# Designing a minibinder around a target proline

A proline sits in a helix on the surface of the acetolactate synthase small subunit from Lactobacillales. Its ring shares a nonpolar patch with a methionine and a phenylalanine, bordered by charged side chains. This site is the target of a 73-residue helical minibinder.

The target sequence: MRRMIIAKLHNVTGIMNRFTAVLNRRQVNILSITAGVTESQDLTHTTFVIEVDHLDEVEQIIKQLNRLIDVIEVADITDLPHVEREVVLIKVSAPPTIRAEIFTMIEPFRVNVVDVNLENVTIQLTGDSAKIEALIDVVSPYGILNMARTGSAGFERG

The starting binder: SAEEAARRLYRMHRSRLTMELRNLGPMMTPAERRRFDRIAARILDAAGRGDLDRLAREEARMLDLLERVLARY

This is the structural model for those sequences.
């Protein structure tokens, strides 16, 4: 099952190493880690997306993360009202003979076209995980030549 | 032949609609799904008849629906 865990951390040297060491010792399947400073230079917001078999594993991970010095908050927000956004770049094989079909199929997503040449196009989308996966599924039959994903940033609504 | 061309157009749109429903169906509300099904039926009827003006109108309606669905995400 996919879980989104958010953490507020003090922005100090070594915090990310100690944070990820907890996940590594538990051999957790990490799908993405996204981190950045907040409006305060002393605070980092981190979003982890992980795959686990049972919710008990998530509870144990959160307990261990909360014991770390410089971890202020950790929460599993997967089942809470939340917002999330990820940016994806996809280079799609799009020779002239099929290019119009590709643009027809992706039109509802309102992607940005950020590069074009004779054989391919590169598209950018910002959205939640469901929207990103839907776009990937739509363009996969044409051939994905390259893909870069930022990972999700997320937090609770309200 | 004209009949064969209409049949190819029908199959092309059926394939596109099937893929759209597979990929975007889980993202729709029950009301949006019913609207998708109605517009999809009209697209296929217009394609099968070779009615290109009606086909273009129904494709525009489908685009509007799918954009509204995806805008929530």
């Amino acid at each position: 099952m996919r879980r989104m865990i958010i953490a507020k951390l003090h922005n100090v040297t070594g915090i990310m190493n100690r944070f990820t060491a907890v996940l590594n010792r538990r051999q957790v399947n990490i799908l993405s880690i996204t981190a950045g400073v907040t409006e305060s230079q002393d605070l980092t917001h981190t979003t982890f997306v992980i795959e686990v078999d049972h919710l008990d594993e998530v509870e144990q991970i959160i307990k261990q993360l909360n014991r770390l010095i410089d971890v202020i908050e950790v929460a599993d927000i997967t089942d809470l009202p939340h917002v999330e956004r990820e940016v994806v770049l996809i280079k799609v094989s799009a020779p002239p003979t099929i290019r119009a079909e590709i643009f027809t199929m992706i039109e509802p997503f309102r992607v940005n076209v950020v590069d074009v040449n004779l054989e391919n196009v590169t598209i950018q989308l910002t959205g939640d995980s469901a929207k990103i996966e839907a776009l990937i599924d739509v363009v996969s039959p044409y051939g994905i030549l390259n893909m870069a994903r930022t990972g999700s940033a997320g937090f609770e609504r309200g | 032949s004209a009949e064969e061309a209409a049949r190819r157009l029908y199959r092309m749109h059926r394939s596109r609609l099937t893929m759209e429903l597979r990929n975007l169906g889980p993202m729709m509300t029950p009301a949006e799904r019913r609207r998708f099904d109605r517009i999809a039926a009209r697209i296929l009827d217009a394609a099968g008849r070779g009615d290109l003006d009606r086909l273009a109108r129904e494709e525009a309606r489908m685009l509007d629906l799918l954009e509204r669905v995806l805008a929530r995400y």

Every structure and binding effect here comes from computation, not measurement.

The proline is the target's Pro108, and the binder's third helix surrounds it with Leu63, Leu66, Glu67 and Leu70. From the binder's first helix, Arg16 and Met19 rest on target Met105, Asn23 on target Val138, and Met27 on target Ala130 and Ala134. The binder ends in Tyr73, beside target Asp128.

Each mutant carries one replacement and is compared with the baseline, the best design up to that point.

## The first helix and the target's nonpolar surface

With binder Met27 to Trp, the interface is predicted to bind worse. Methionine lies against target Ala130 and Ala134, whereas the mutant cannot be placed on the target with confidence. A rigid indole may be too bulky for this spot, though there are no reliable new contacts to confirm that.

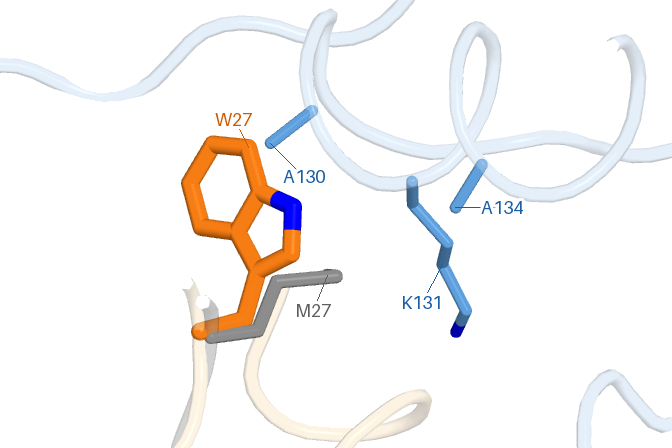
Met27 to Trp, overlaid on the earlier design's pose, with the old side chain gray, the new one orange, and target Ala130, Lys131 and Ala134 blue. These views use one predicted model apiece and draw its polar contacts as dashes; the description keeps to bonds found in a majority of the models.

Binder Met27 to Gln is computed to be unfavorable, and its pose is also uncertain. Glutamine is close to methionine in size and flexibility, so bulk alone cannot explain both results. The target's alanine methyl groups probably prefer a partner that is both pliable and nonpolar. Met27 stays.

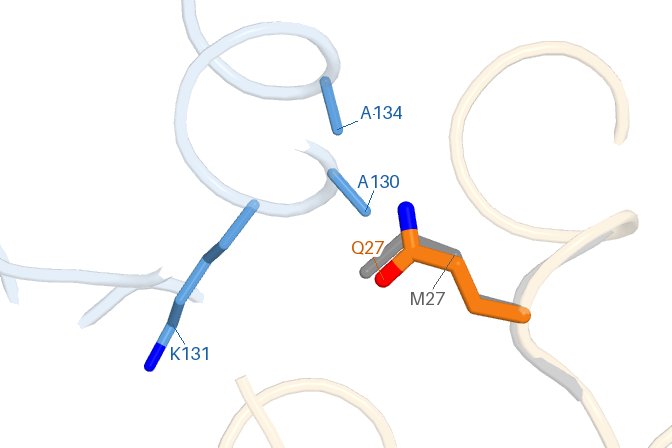
Met27 to Gln, overlaid on the earlier design's pose, near target Ala130, Lys131 and Ala134.

The Glu20 to Phe variant of the binder gains a great deal of predicted affinity. Glutamate only grazes target Met105, while the phenyl ring settles against both Met105 and Pro108. Elsewhere, binder Arg16 gains packing and a salt bridge with target Glu101, and binder Met19 reaches target Val138. A carboxylate is costly to strip of water, so the likely benefit is a ring that covers the nonpolar patch and helps seat the whole helix. This mutant becomes the baseline.

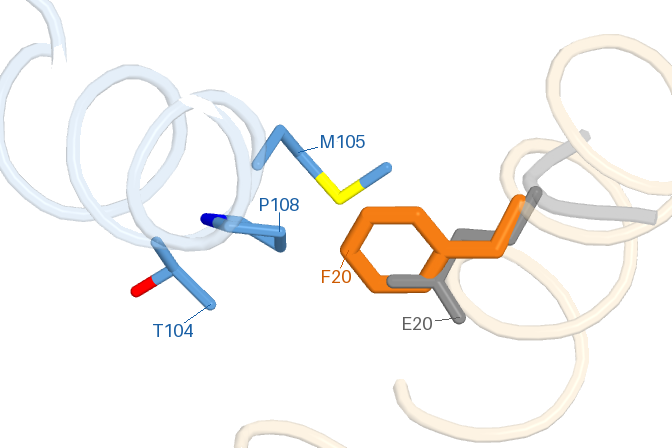
Glu20 to Phe beside target Thr104, Met105 and Pro108.

The binding prediction for binder Phe20 to Leu is a loss. Leucine still touches target Met105 but falls short of Pro108. This suggests that being hydrophobic is only part of the job, and that the side chain also needs enough reach to span both residues.

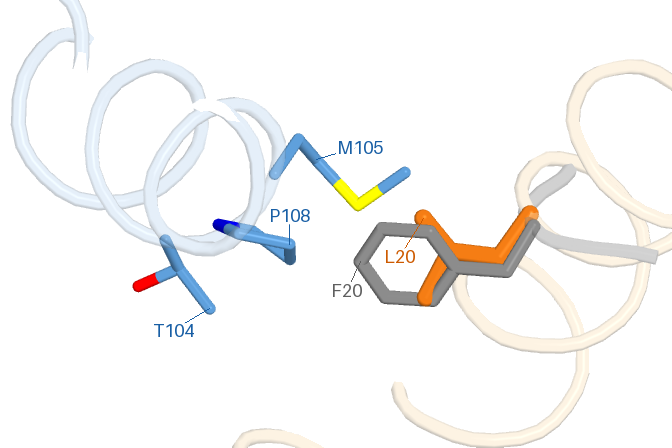
Phe20 to Leu with target Thr104, Met105 and Pro108.

For binder Arg16 to Leu, the modelled interface binds far worse. Arginine runs along target Glu101, Thr104 and Met105 and pairs its charge with Glu101. The mutant has no trustworthy pose to inspect, but leucine is shorter and neutral, so it presumably gives up both reach and charge pairing.

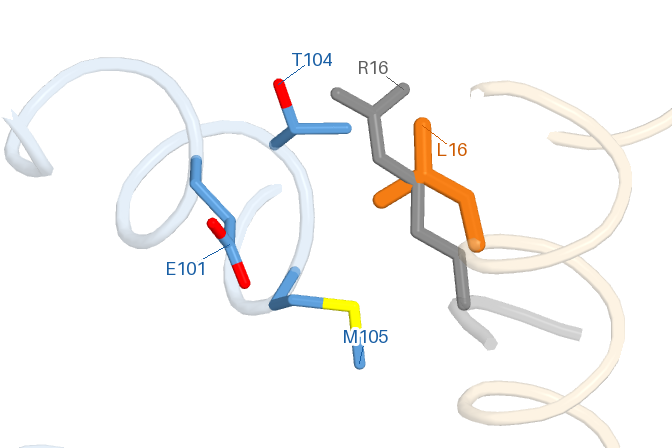
Arg16 to Leu near target Glu101, Thr104 and Met105.

Binder Asn23 to Lys is predicted to be unfavorable. Both side chains contact target Asp137 and Val138, and lysine forms no salt bridge despite the neighboring acid. Meanwhile, binder Arg16 loses its packing against target Glu101, and binder Met19 leaves target Val138 and Pro141. The longer side chain may nudge the helix out of place.

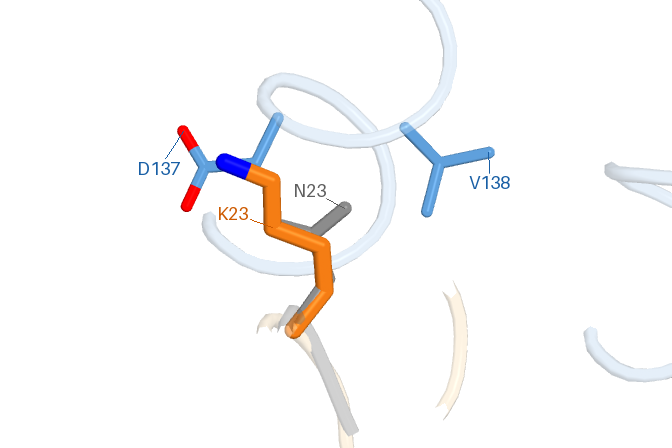
Asn23 to Lys beside target Asp137 and Val138.

## The third helix along target Pro108 and Arg110

The binder's Leu70 to Val variant loses much of its predicted affinity. Leucine nestles among target Pro108, Phe109 and Lys131, with a backbone hydrogen bond to Lys131. No dependable pose emerges for the mutant. Valine is shorter and branches next to the backbone, so it plausibly fills this space poorly, and it is also less at home in a helix.

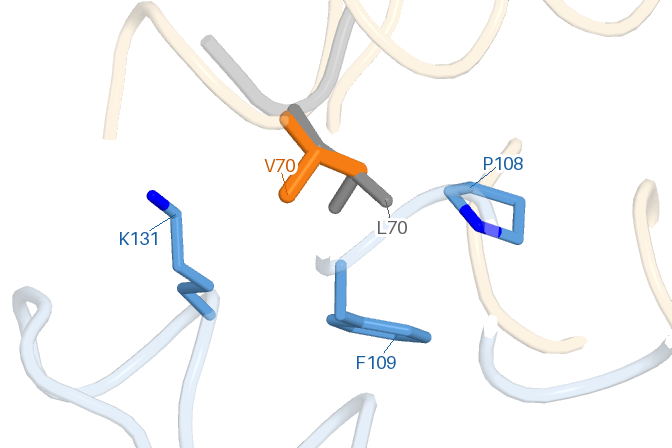
Leu70 to Val with target Pro108, Phe109 and Lys131.

The computed call for binder Ala71 to Glu is essentially no change. Alanine makes only glancing contact with target Lys131, while glutamate forms a salt bridge with target Arg110. An exposed ion pair often earns little more than it costs in lost hydration and freedom of movement, which may be the case here. The baseline keeps Ala71.

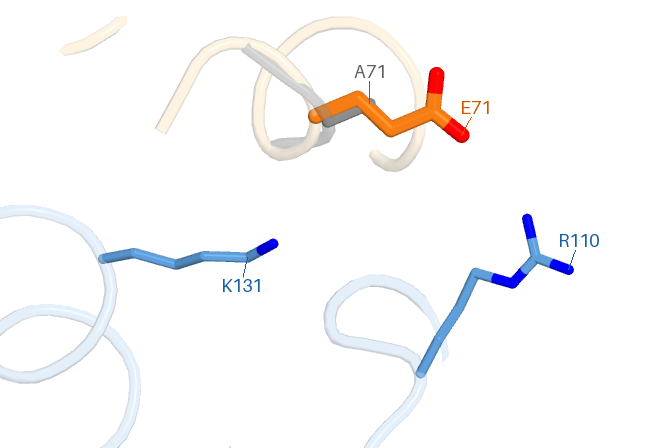
Ala71 to Glu near target Arg110 and Lys131.

With binder Glu67 to Met, the interface is expected to bind worse. In the baseline, glutamate lies against target Pro108 and Arg110 and forms a salt bridge with the arginine. Methionine preserves the packing but not the bridge, and binder Leu24 loses touch with target Phe109. Position 67 seems to need a polar tip to engage Arg110.

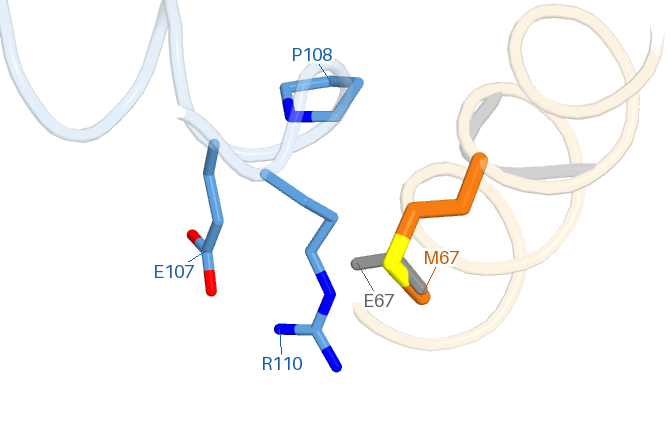
Glu67 to Met beside target Glu107, Pro108 and Arg110.

## The first helix from target Glu101 to Phe109

Binder Phe20 to Met comes out as unfavorable in the prediction. Like leucine, methionine holds on to target Met105 and misses Pro108, and here binder Leu24 also parts from target Phe109. Both aliphatic replacements point the same way: the broad face of a ring appears to cover this patch better than a branched or flexible chain.

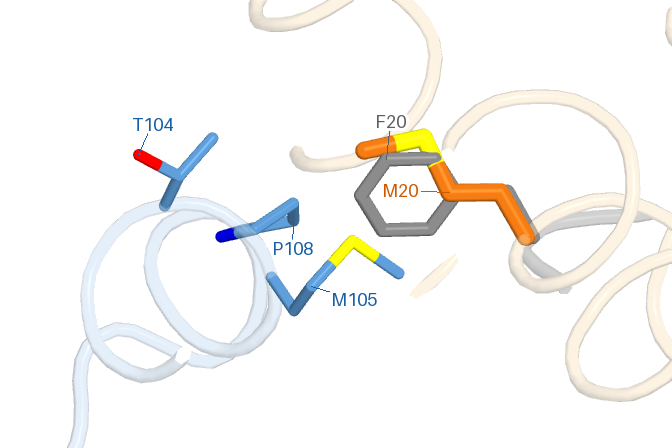
Phe20 to Met against target Thr104, Met105 and Pro108.

The Arg16 to Phe variant of the binder suffers a large drop in computed affinity. The ring touches the same target residues as arginine, Glu101, Thr104 and Met105, but cannot form the salt bridge. Binder Met19 also loses target Val138 and Pro141, and binder Asn23 loses target Asp137. The charge pair may help hold the first helix where its other side chains can reach their partners.

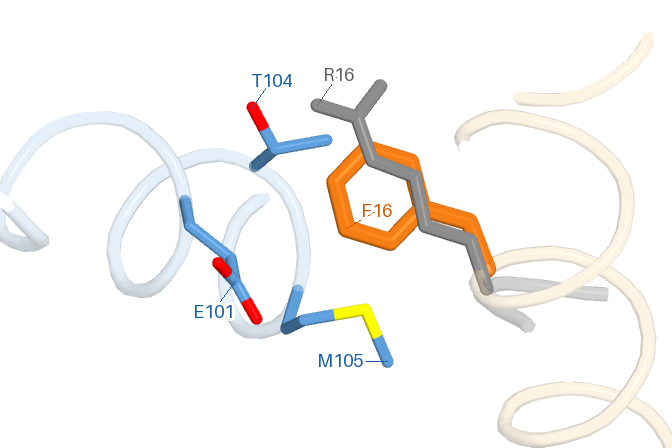
Arg16 to Phe with target Glu101, Thr104 and Met105.

For binder Leu24 to Glu, the binding prediction is a heavy loss. Leucine leans on target Phe109 in the baseline. In the mutant, the binder adopts a different pose, with glutamate merely brushing target Arg110. Burying a negative charge against a phenyl ring is probably costly enough to upset the original arrangement.

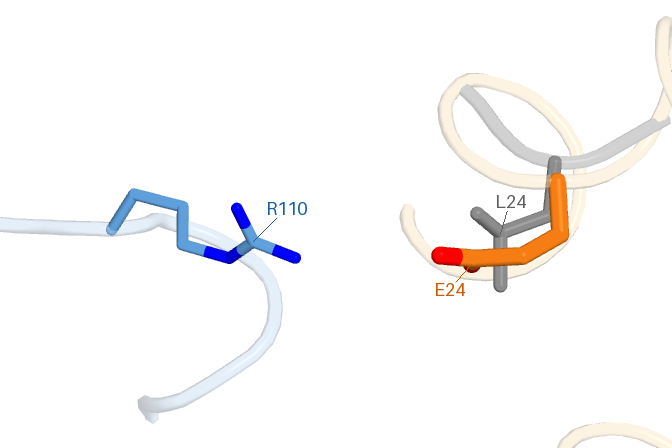
Leu24 to Glu near target Arg110, with the old binder overlaid on the new pose.

## The charged rim of the site

With binder Glu67 to Gln, the interface is predicted to bind better. Glutamine keeps the packing against target Pro108 and Arg110, trades the salt bridge for a hydrogen bond to Arg110, and adds a hydrogen bond to the backbone of target Glu107. An amide can donate as well as accept hydrogen bonds, so it can satisfy a backbone carbonyl as neither charged glutamate nor methionine can. That is the likely source of the gain, and Gln67 joins Phe20 in the baseline.

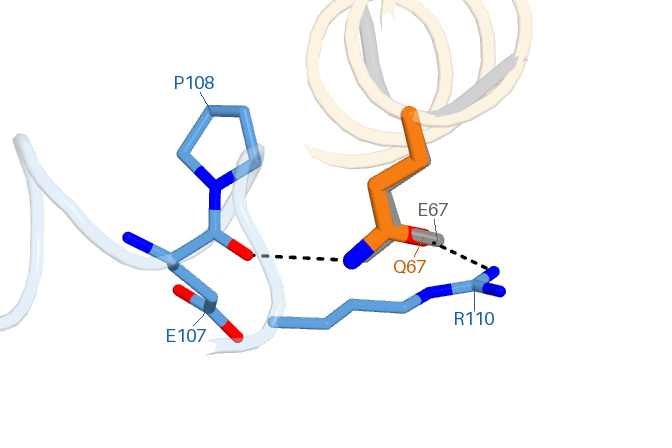
Glu67 to Gln beside target Glu107, Pro108 and Arg110.

On this baseline, binder Arg16 to Phe is computed to be strongly unfavorable. The ring again contacts target Glu101, Thr104 and Met105 without the salt bridge, and binder Met19 again slips off target Val138 and Pro141. Gln67 on the third helix does not appear to make the arginine any less necessary.

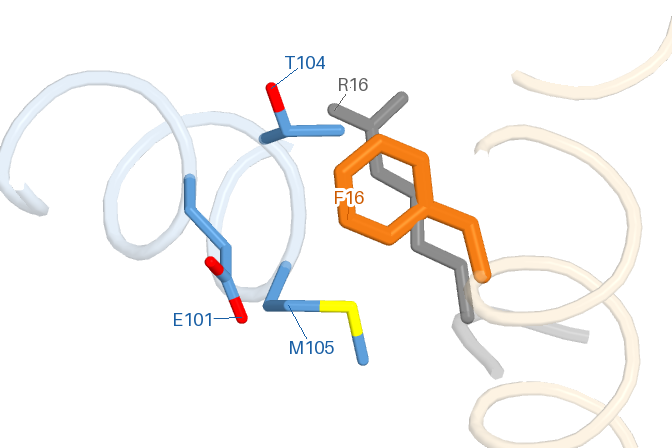
Arg16 to Phe in the Gln67 binder, near target Glu101, Thr104 and Met105.

## The binder's C-terminal region and target Lys131

The binder's Tyr73 to Phe variant roughly keeps its predicted affinity. Either ring rests on target Asp128, Ala130 and Lys131, although the mutant lacks the hydrogen bond between its own backbone and that of Asp128. Neither that bond nor the tyrosine hydroxyl seems to contribute much overall. Tyr73 is retained.

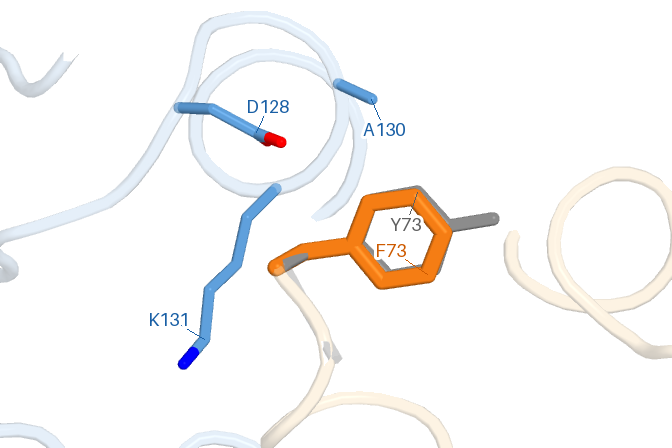
Tyr73 to Phe with target Asp128, Ala130 and Lys131.

The modelled result for binder Leu70 to Phe is a large loss. Phenylalanine still meets target Pro108, Phe109 and Lys131, but the backbone hydrogen bond to Lys131 disappears. So do the bonds from binder Gln67 and Tyr73 to the target backbone at Glu107 and Asp128, along with the packing of binder Arg16 against target Glu101. Such scattered losses suggest that the larger ring props the binder away from the surface.

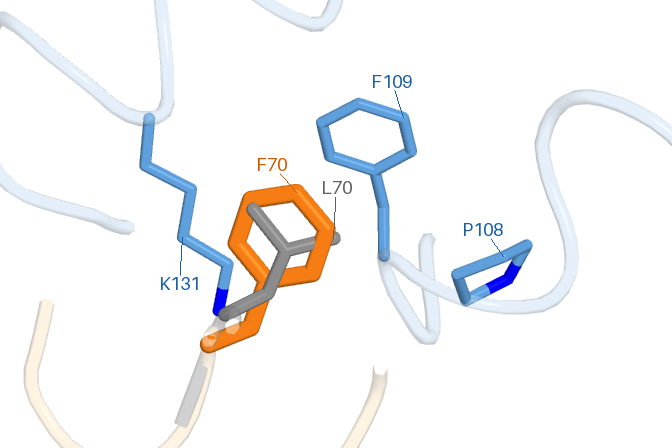
Leu70 to Phe among target Pro108, Phe109 and Lys131.

For binder Leu70 to Val, now alongside Gln67, the interface is predicted to bind far worse. This time there is a pose to read. Valine touches target Phe109 and Lys131 but loses Pro108 and the backbone hydrogen bond, while binder Met27 separates from target Ala130. With both a smaller and a larger side chain faring badly, the space appears closely matched to leucine.

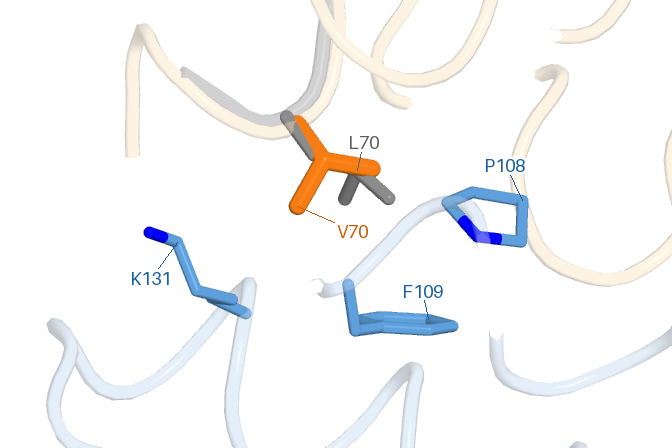
Leu70 to Val in the Gln67 binder, near target Pro108, Phe109 and Lys131.

## The whole interface

The best design overall carries Glu20 to Phe and Glu67 to Gln. It is predicted to bind far better than the starting binder, and its interface is modelled with confidence.

Its sequence: SAEEAARRLYRMHRSRLTMFLRNLGPMMTPAERRRFDRIAARILDAAGRGDLDRLAREEARMLDLLQRVLARY

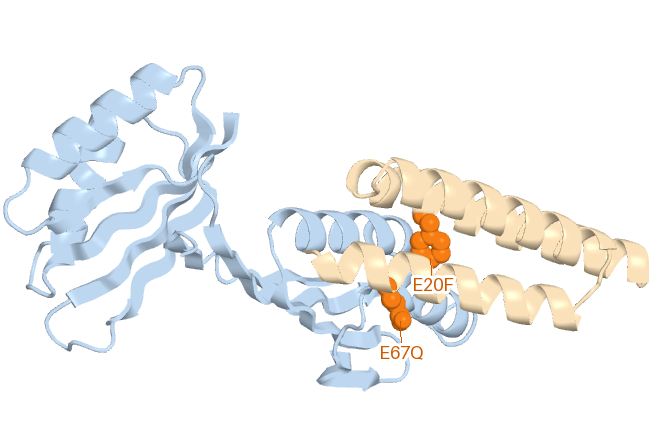
The final complex, with the target pale blue, the binder pale orange, and the changed side chains, Phe20 and Gln67, as orange spheres.

The predictions favor a binder that covers target Met105, Pro108 and Phe109 with closely fitted nonpolar side chains. On the binder, that means an aromatic ring at position 20 to span the methionine and proline, leucine at 24 against the phenylalanine, and leucine at 70 between that patch and target Lys131. Flexible methionine at binder position 27 suits the neighboring alanine surface.

Around the rim, they favor specific polar partners: arginine at binder position 16 to pair with target Glu101, glutamine at 67 to link target Arg110 and the Glu107 backbone, and compact asparagine over lysine at 23. Binder positions 71 and 73 tolerate the replacements tried, without benefiting from them.

The same predictions argue against acids at binder positions 20 and 24, nonpolar substitutes at 16 and 67, a bulky or polar side chain at 27, and a larger or smaller one at 70. They also give little reason to add a salt bridge for its own sake, preferring side chains that fit their own spot while leaving the rest of the interface seated.